Fitting a minibinder to a DNA starvation/stationary phase protection protein

How can a small helical protein grip a surface that mixes aromatic and aliphatic side chains with charges of both signs? It must cover the greasy parts while offering partners to the polar groups it takes away from water. A largely helical site on the DNA starvation/stationary phase protection protein from Verrucomicrobiales poses this problem to a 63-residue minibinder.

Target sequence: MAKKKTTQKKKSTSPSIGLSADTRKKACSILNGILSDQHVLYIKTRNFHWNLIGGRFHTLHEHFEEMYNELAVAIDETAERIRMLGGVSPGSMKEFLANATLKEEKGAIIDGDAAIESLLSDHESVAQSLRKDIEKLEEDLGDVGSADFLTALLQKHEQTSWMLRSYLDVSGS

Starting binder: QSREEIEEEIRYSKAYLAPLRAIIENIRNDPDLTEEEKEQKAAKPVRSYEKQEKYLAELEAQL

Computed backbone of the complex, before any changes:
Amino acid sequence: MAKKKTTQKKKSTSPSIGLSADTRKKACSILNGILSDQHVLYIKTRNFHWNLIGGRFHTLHEHFEEMYNELAVAIDETAERIRMLGGVSPGSMKEFLANATLKEEKGAIIDGDAAIESLLSDHESVAQSLRKDIEKLEEDLGDVGSADFLTALLQKHEQTSWMLRSYLDVSGS
Amino acid sequence: QSREEIEEEIRYSKAYLAPLRAIIENIRNDPDLTEEEKEQKAAKPVRSYEKQEKYLAELEAQL
Repeated sequence: MAKKKTTQKKKSTSPSIGLSADTRKKACSILNGILSDQHVLYIKTRNFHWNLIGGRFHTLHEHFEEMYNELAVAIDETAERIRMLGGVSPGSMKEFLANATLKEEKGAIIDGDAAIESLLSDHESVAQSLRKDIEKLEEDLGDVGSADFLTALLQKHEQTSWMLRSYLDVSGS
Repeated sequence: QSREEIEEEIRYSKAYLAPLRAIIENIRNDPDLTEEEKEQKAAKPVRSYEKQEKYLAELEAQL
């Protein structure tokens, strides 16, 4: 009778979706790493969008905005996948930094080529991590739903890498 | 704004537009999408393409 003040509603119980609790926990750990890198990349892309220098960088300013808006959508989808597996999403900068493989970039003035090279390196690093994680999810864990989701993310990172590399194309000329 | 600076921005603009055109064409040629799905998926990249194409034309007019 006196417990009415502690919670509004009882939370849902564990999912019964054909994956064991141990499997779901391991899948969530993988997704946590991806989510953490996505946040570092999101903030870095915004940092470069704000701090680009040079009067001829209009194209990059607009393109980086499109990129971090796309990352915001992907971030939401990744956190929701964790929830679908019965996990609790990380939600603090401390948690993201602890689990990320990408390095932050301090706020500083940056030229276009340096910004492109930094983002390209990060997108390619995430693509490599995703490729390994897809294999583990599918072959070791049998979580084909998460593997398919990460495959979609991988394709987006590969497309972004291709576009970023186009700016640096071959000669840098 | 020097001619060299304008030419550099043109280079960046073209480097953005080329892969973006390929993305749009892939959507429009996807046999697994209905016409409504094609229109919906292409809407954002088409807007981005048209905006940048206008900017490129303005840059080229300065040369």

All structures here are computed, and each change in binding reflects how a prediction model rates the variant's interface rather than a measurement. Every trial makes replacements in the baseline, the best binder so far.

Problem. What does Tyr16→Ser, in the binder's first helix, do?

Solution. It is predicted to be strongly damaging. Tyr16 lies against target Thr59, His63, Met163 and Tyr167 and hydrogen-bonds to Glu66, whereas the variant has no reliable placement. Serine is probably too short to fill that space or reach the carboxylate.

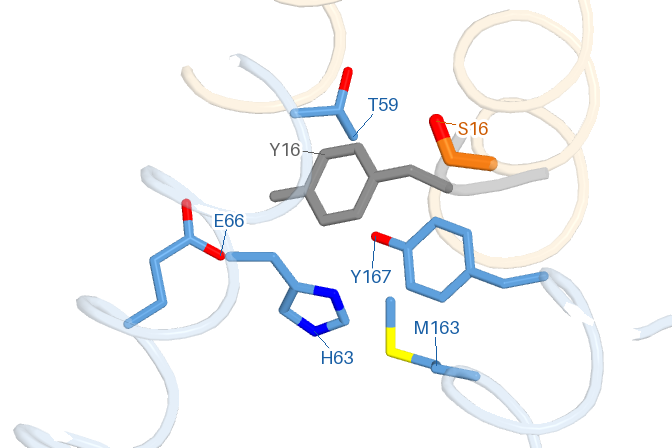
Tyr16→Ser laid onto the baseline pose, with the old side chain gray, the new one orange and target Thr59, His63, Glu66, Met163 and Tyr167 blue. Dashes in these pictures mark polar contacts in a single prediction; the text counts only contacts that most of the models share.

Problem. How do Gln1→Met, in the N-terminal loop, and Glu5→Asp, in the first helix, fare?

Solution. The predicted effect is positive, and both enter the baseline. Methionine rests on target Arg56 as glutamine does. Glu5 only grazes that arginine, while Asp5 packs against it and forms a salt bridge. This may explain the gain, though neither replacement is tested alone.

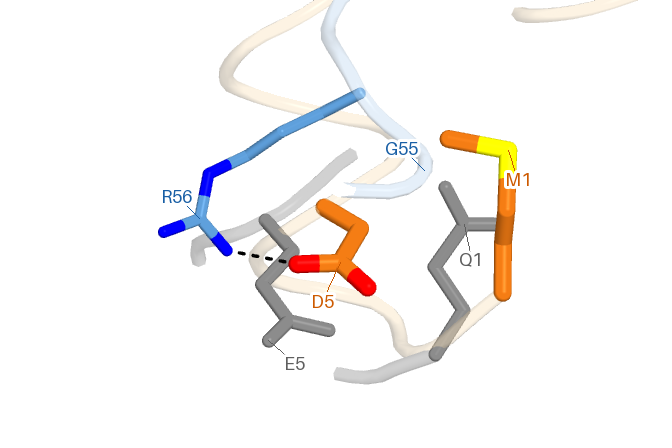
Gln1→Met and Glu5→Asp beside target Gly55 and Arg56.

Problem. What follows from Tyr12→Ile and Ala15→Val in the first helix?

Solution. The predicted effect is strongly negative. Tyr12 contacts target Thr59, Leu60 and Tyr167 and hydrogen-bonds to Asp113. Ala15 sits against target Tyr167 and Val170, its backbone hydrogen-bonded to Ser166. The variant's pose is uncertain, but isoleucine lacks the ring and hydroxyl, and valine may crowd a close fit.

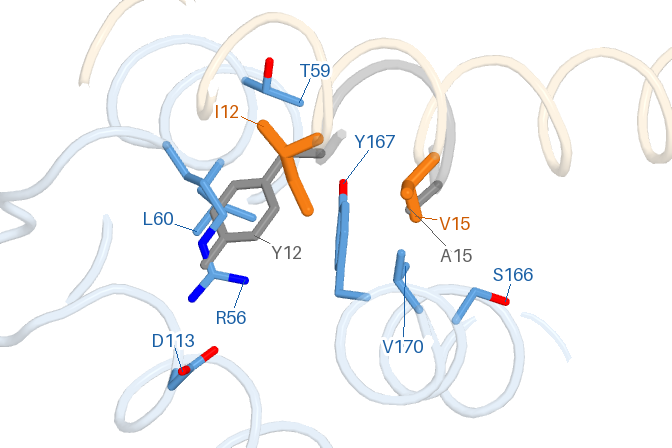
Tyr12→Ile and Ala15→Val with target Thr59, Leu60, Asp113, Ser166 and Tyr167.

Problem. What happens with Glu9→Gln in the first helix and Lys44→Arg in the second?

Solution. The pair is predicted to be damaging. Glu9 hydrogen-bonds to the target backbone at Phe57, His58 and Thr59, and to the Thr59 side chain; Gln9 merely touches target Gly55. Arg44 gains a salt bridge with target Glu66, but binder Tyr16 loses its bond to that residue. A carboxylate probably suits the backbone NH groups better than an amide does.

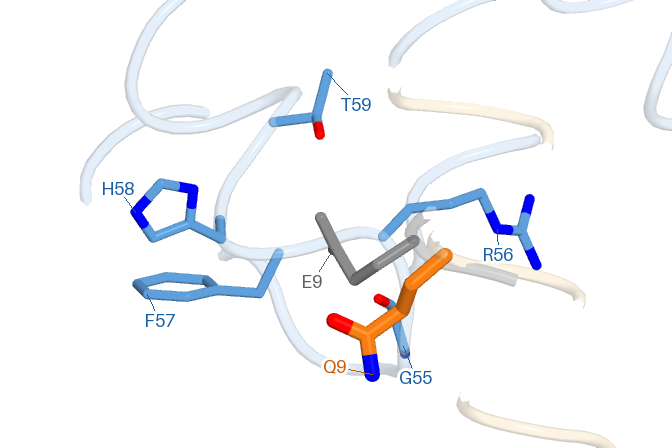
Glu9→Gln beside target Gly55 through Thr59.

Problem. How does Tyr16→Arg, in the first helix, compare with the baseline?

Solution. It is predicted to be tolerated, with no clear gain, so Tyr16 stays. Arginine keeps the packing against target Thr59, His63 and Tyr167 and turns the Glu66 hydrogen bond into a salt bridge. It leaves target Met163, which binder Leu20 and Ile23 now touch. Length and a polar tip seem to matter more than a ring.

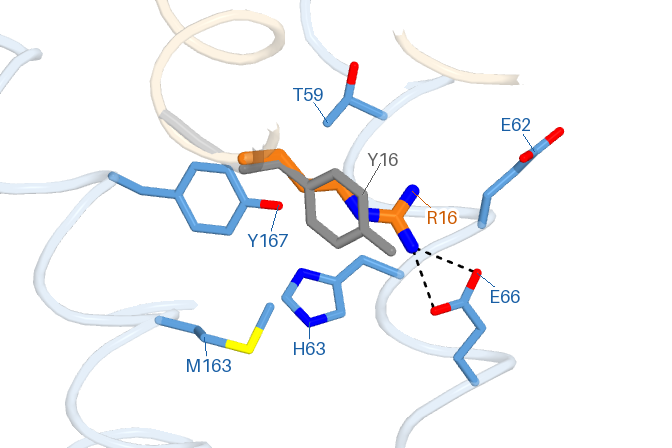
Tyr16→Arg among target Thr59, His63, Glu66, Met163 and Tyr167.

Problem. What do Glu8→Phe and Ile23→Glu do in the first helix?

Solution. They are predicted to be severely damaging, leaving no dependable pose. Phenylalanine cannot keep Glu8's salt bridge with target Arg56, and glutamate puts a charge where Ile23 meets target Gln159 and Trp162. Either could be responsible.

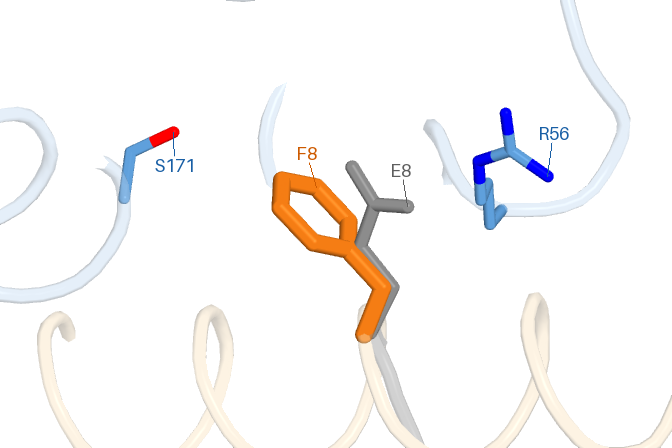
Glu8→Phe laid onto the baseline pose near target Arg56 and Ser171.

Problem. What comes of Ala15→Gln in the first helix with Gln52→Lys in the second?

Solution. A large negative effect is predicted, and the binder cannot be placed with confidence. Glutamine may not fit alanine's space against target Tyr167 and Val170, while lysine may disrupt Gln52's hydrogen bond to target Thr59.

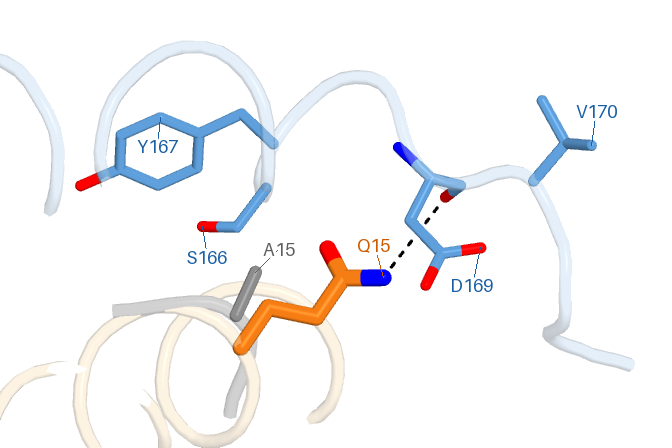
Ala15→Gln beside target Ser166, Tyr167 and Val170.

Problem. What is the effect of Ser48→Gln in the second helix?

Solution. The predicted effect is neutral, and the baseline stands. Serine hardly reaches target Glu66, while the longer glutamine rests against it. An added contact need not improve a design.

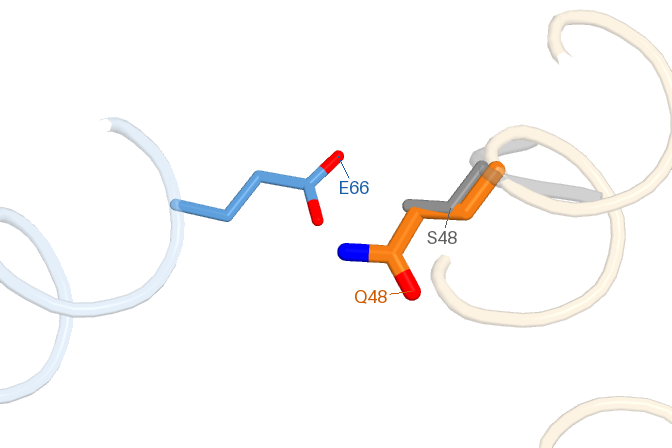
Ser48→Gln beside target Glu66.

Problem. How do Glu9→Val in the first helix and Lys51→Asn in the second fare?

Solution. Together they are predicted to be highly damaging, with no settled pose. Valine's side chain cannot make Glu9's hydrogen bonds to target Phe57 through Thr59, and neutral asparagine cannot keep Lys51's salt bridge with target Glu62. Both losses may contribute.

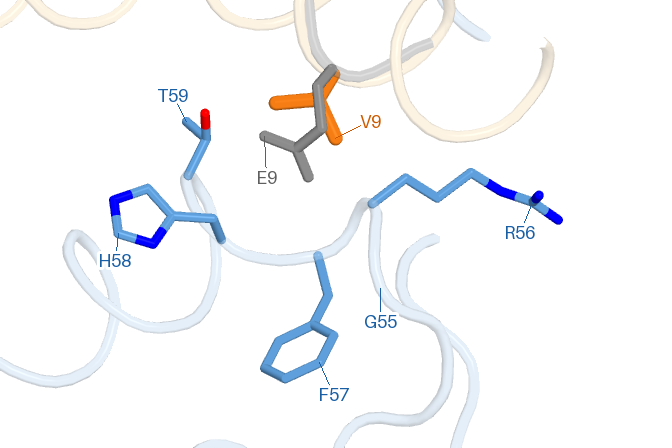
Glu9→Val laid onto the baseline pose beside target Gly55 through Thr59.

Problem. What follows from Gln52→Met and Tyr55→Val in the second helix?

Solution. The predicted effect is sharply negative, and the variant's placement is unreliable. Methionine is a poor substitute for Gln52 in hydrogen-bonding to target Thr59, and valine offers target His58 less surface than Tyr55 does. The trial cannot separate these costs.

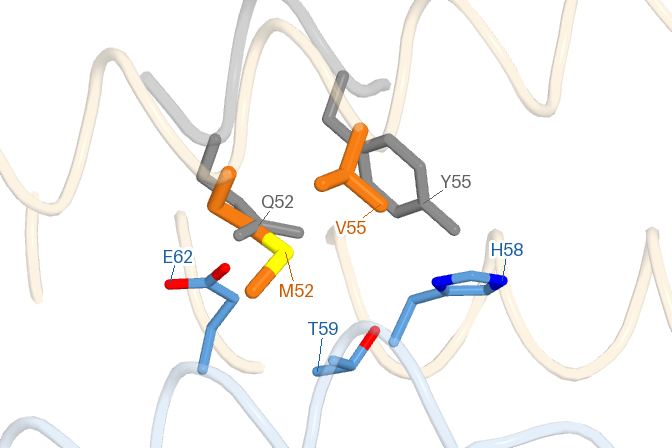
Gln52→Met and Tyr55→Val with target His58, Thr59 and Glu62.

Problem. What happens with Glu8→Gln and Ala15→Arg in the first helix?

Solution. This pair is predicted to be very damaging and yields no trustworthy pose. Gln8 lacks the charge that pairs with target Arg56, and Arg15 is plausibly too bulky for the close approach to target Tyr167 and Val170.

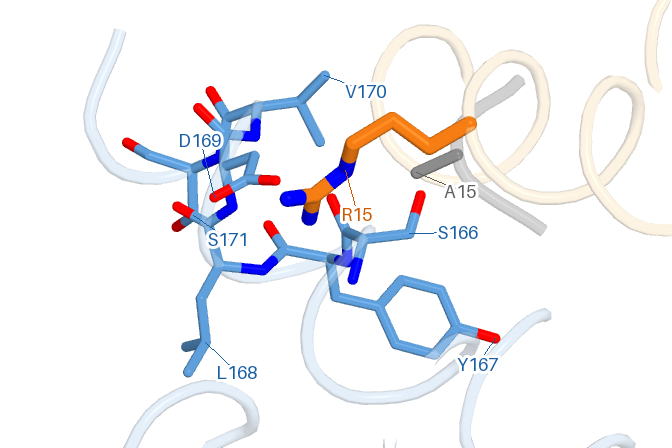
Ala15→Arg laid onto the baseline pose beside target Ser166 through Ser171.

Problem. What does Lys51→Arg do in the second helix?

Solution. It is predicted to be tolerated, but is not carried forward. Its salt bridge moves from target Glu62 to Glu66. Binder Gln52 gains packing against target Thr59, while binder Glu8 loses its salt bridge with target Arg56. The exchanges appear to balance.

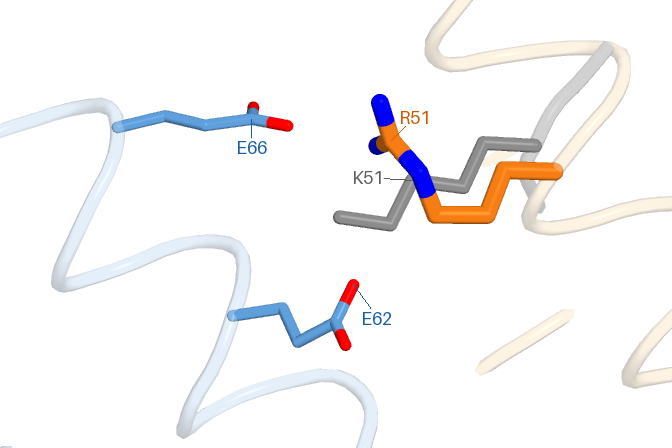
Lys51→Arg with target Glu62 and Glu66.

Problem. How do Glu8→Asp and Glu9→Asn, in the first helix, compare with the baseline?

Solution. Their predicted effect is negative. Asp8 only brushes target Arg56, losing the salt bridge. Asn9 hydrogen-bonds to the backbone of target Gly55 instead of Phe57 through Thr59. The shorter side chains seem unable to reach the original partners.

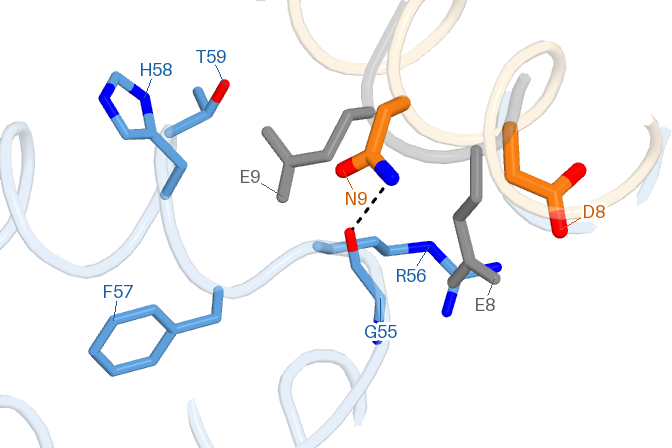
Glu8→Asp and Glu9→Asn beside target Gly55 through Thr59.

Problem. What comes of Asp5→Tyr and Ala15→Val in the first helix?

Solution. They are predicted to be strongly damaging, and no convincing pose emerges. Tyrosine forfeits the salt bridge with target Arg56, and valine may crowd target Tyr167. Each enlargement of Ala15 so far fares badly, though always alongside another replacement.

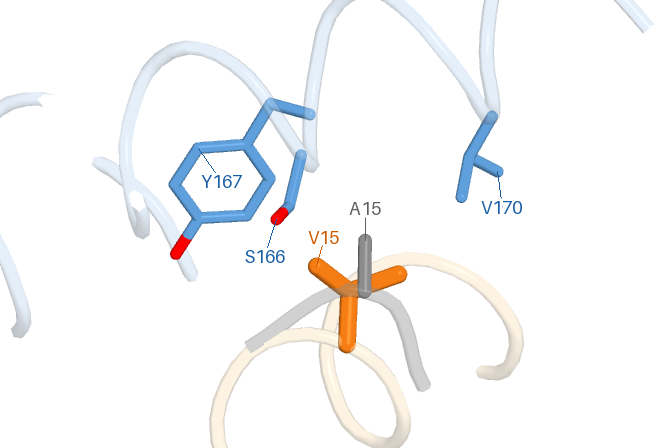
Ala15→Val beside target Ser166, Tyr167 and Val170.

Problem. What do Tyr16→Arg and Pro19→Gln do in the first helix?

Solution. They are predicted to be advantageous, and both join the baseline. Arg16 forms a salt bridge with target Glu66 and a hydrogen bond to His63. Gln19 keeps proline's packing against target Trp162 and Met163, reaches Tyr167, and adds hydrogen bonds to Ser166 and the Met163 backbone. These gains apparently outweigh losses that include binder Glu8's salt bridge and Ala15's backbone hydrogen bond. Since Arg16 alone is neutral, the benefit points to Gln19, by itself or with arginine. Removing proline may also regularize the helix.

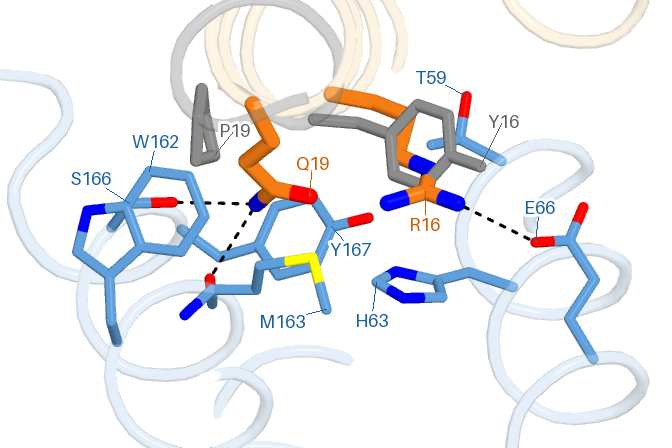
Tyr16→Arg and Pro19→Gln with target His63, Glu66, Trp162, Met163 and Ser166.

Problem. What is the effect of Ser48→Thr in the second helix?

Solution. The predicted effect is positive, so Thr48 is kept. Both side chains only skim target Glu66, and the contacts do not explain the gain.

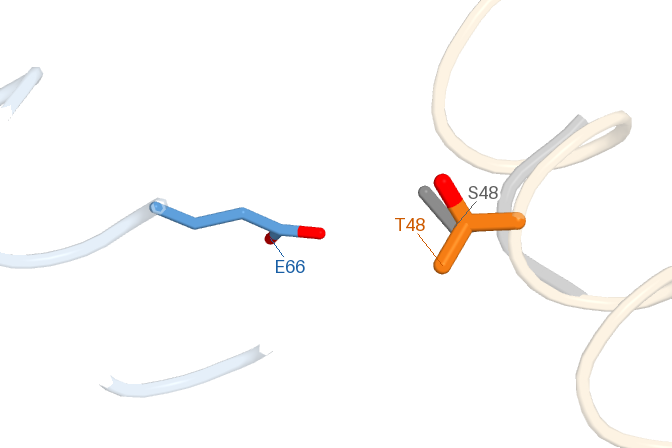
Ser48→Thr beside target Glu66.

Problem. How do Tyr12→His and Ile23→Phe fare in the first helix?

Solution. They are predicted to be severely damaging, leaving the pose unresolved. Tyr12 now nestles among target Phe57, Thr59, Leu60, Gly112, Ile116 and Tyr167 and hydrogen-bonds to the side chain and backbone of Asp113. The smaller histidine probably cannot do both jobs. Ile23 makes only glancing contact around target Trp162, but phenylalanine's bulk could also interfere.

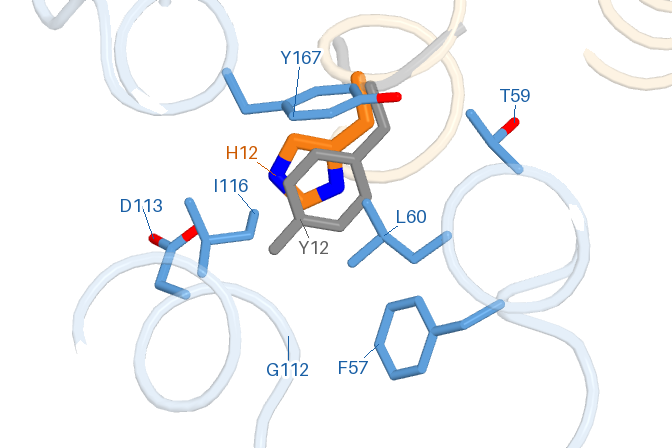
Tyr12→His laid onto the baseline pose among target Phe57, Leu60, Asp113, Ile116 and Tyr167.

Problem. What follows from Arg16→Leu in the first helix and Lys51→Arg in the second?

Solution. The predicted effect is strongly negative, with no credible placement. Leucine cannot reproduce Arg16's polar bonds to target His63 and Glu66. Lys51 has no steady target contact in this baseline and its replacement is tolerated in an earlier one, making Leu16 the likelier cause.

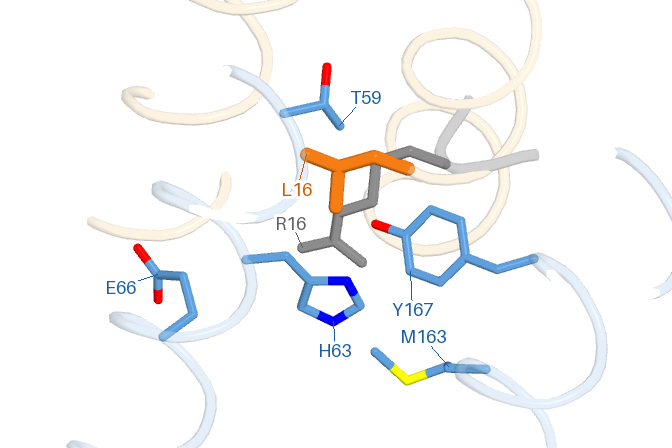
Arg16→Leu among target Thr59, His63, Glu66, Met163 and Tyr167.

The best design carries Gln1→Met, Glu5→Asp, Tyr16→Arg, Pro19→Gln and Ser48→Thr. Their combined predicted effect is strongly positive, and the interface is modelled with confidence.

Final binder: MSREDIEEEIRYSKARLAQLRAIIENIRNDPDLTEEEKEQKAAKPVRTYEKQEKYLAELEAQL

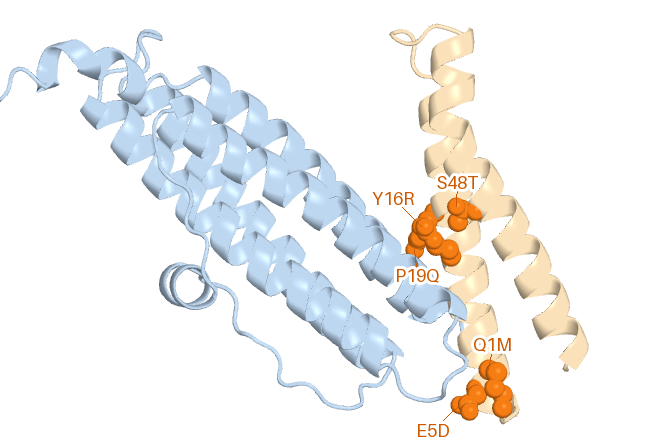
The final complex, with the target pale blue, the binder pale orange and side chains that differ from the start as orange spheres.

The predictions favor an interface carried by the binder's first helix, with side chains that combine packing and polar bonds. They favor glutamate at position 9 for the target backbone around His58 and Thr59, and tyrosine at 12 to cover target Leu60 and Ile116 while reaching Asp113. Position 16 suits a large residue with a donor for target Glu66, such as arginine or tyrosine. Alongside Arg16, glutamine at 19 suits target Trp162, Met163 and Ser166, and position 15 appears best kept small against target Tyr167. Met1 with Asp5, and Thr48, are also favored.

The predictions disfavor a short or purely hydrophobic side chain at binder position 16. On the less certain evidence of paired replacements, they also argue against removing Glu9's carboxylate, shrinking Tyr12, enlarging Ala15, or giving up both Gln52 and Tyr55, which support the interface from the second helix at target Thr59 and His58.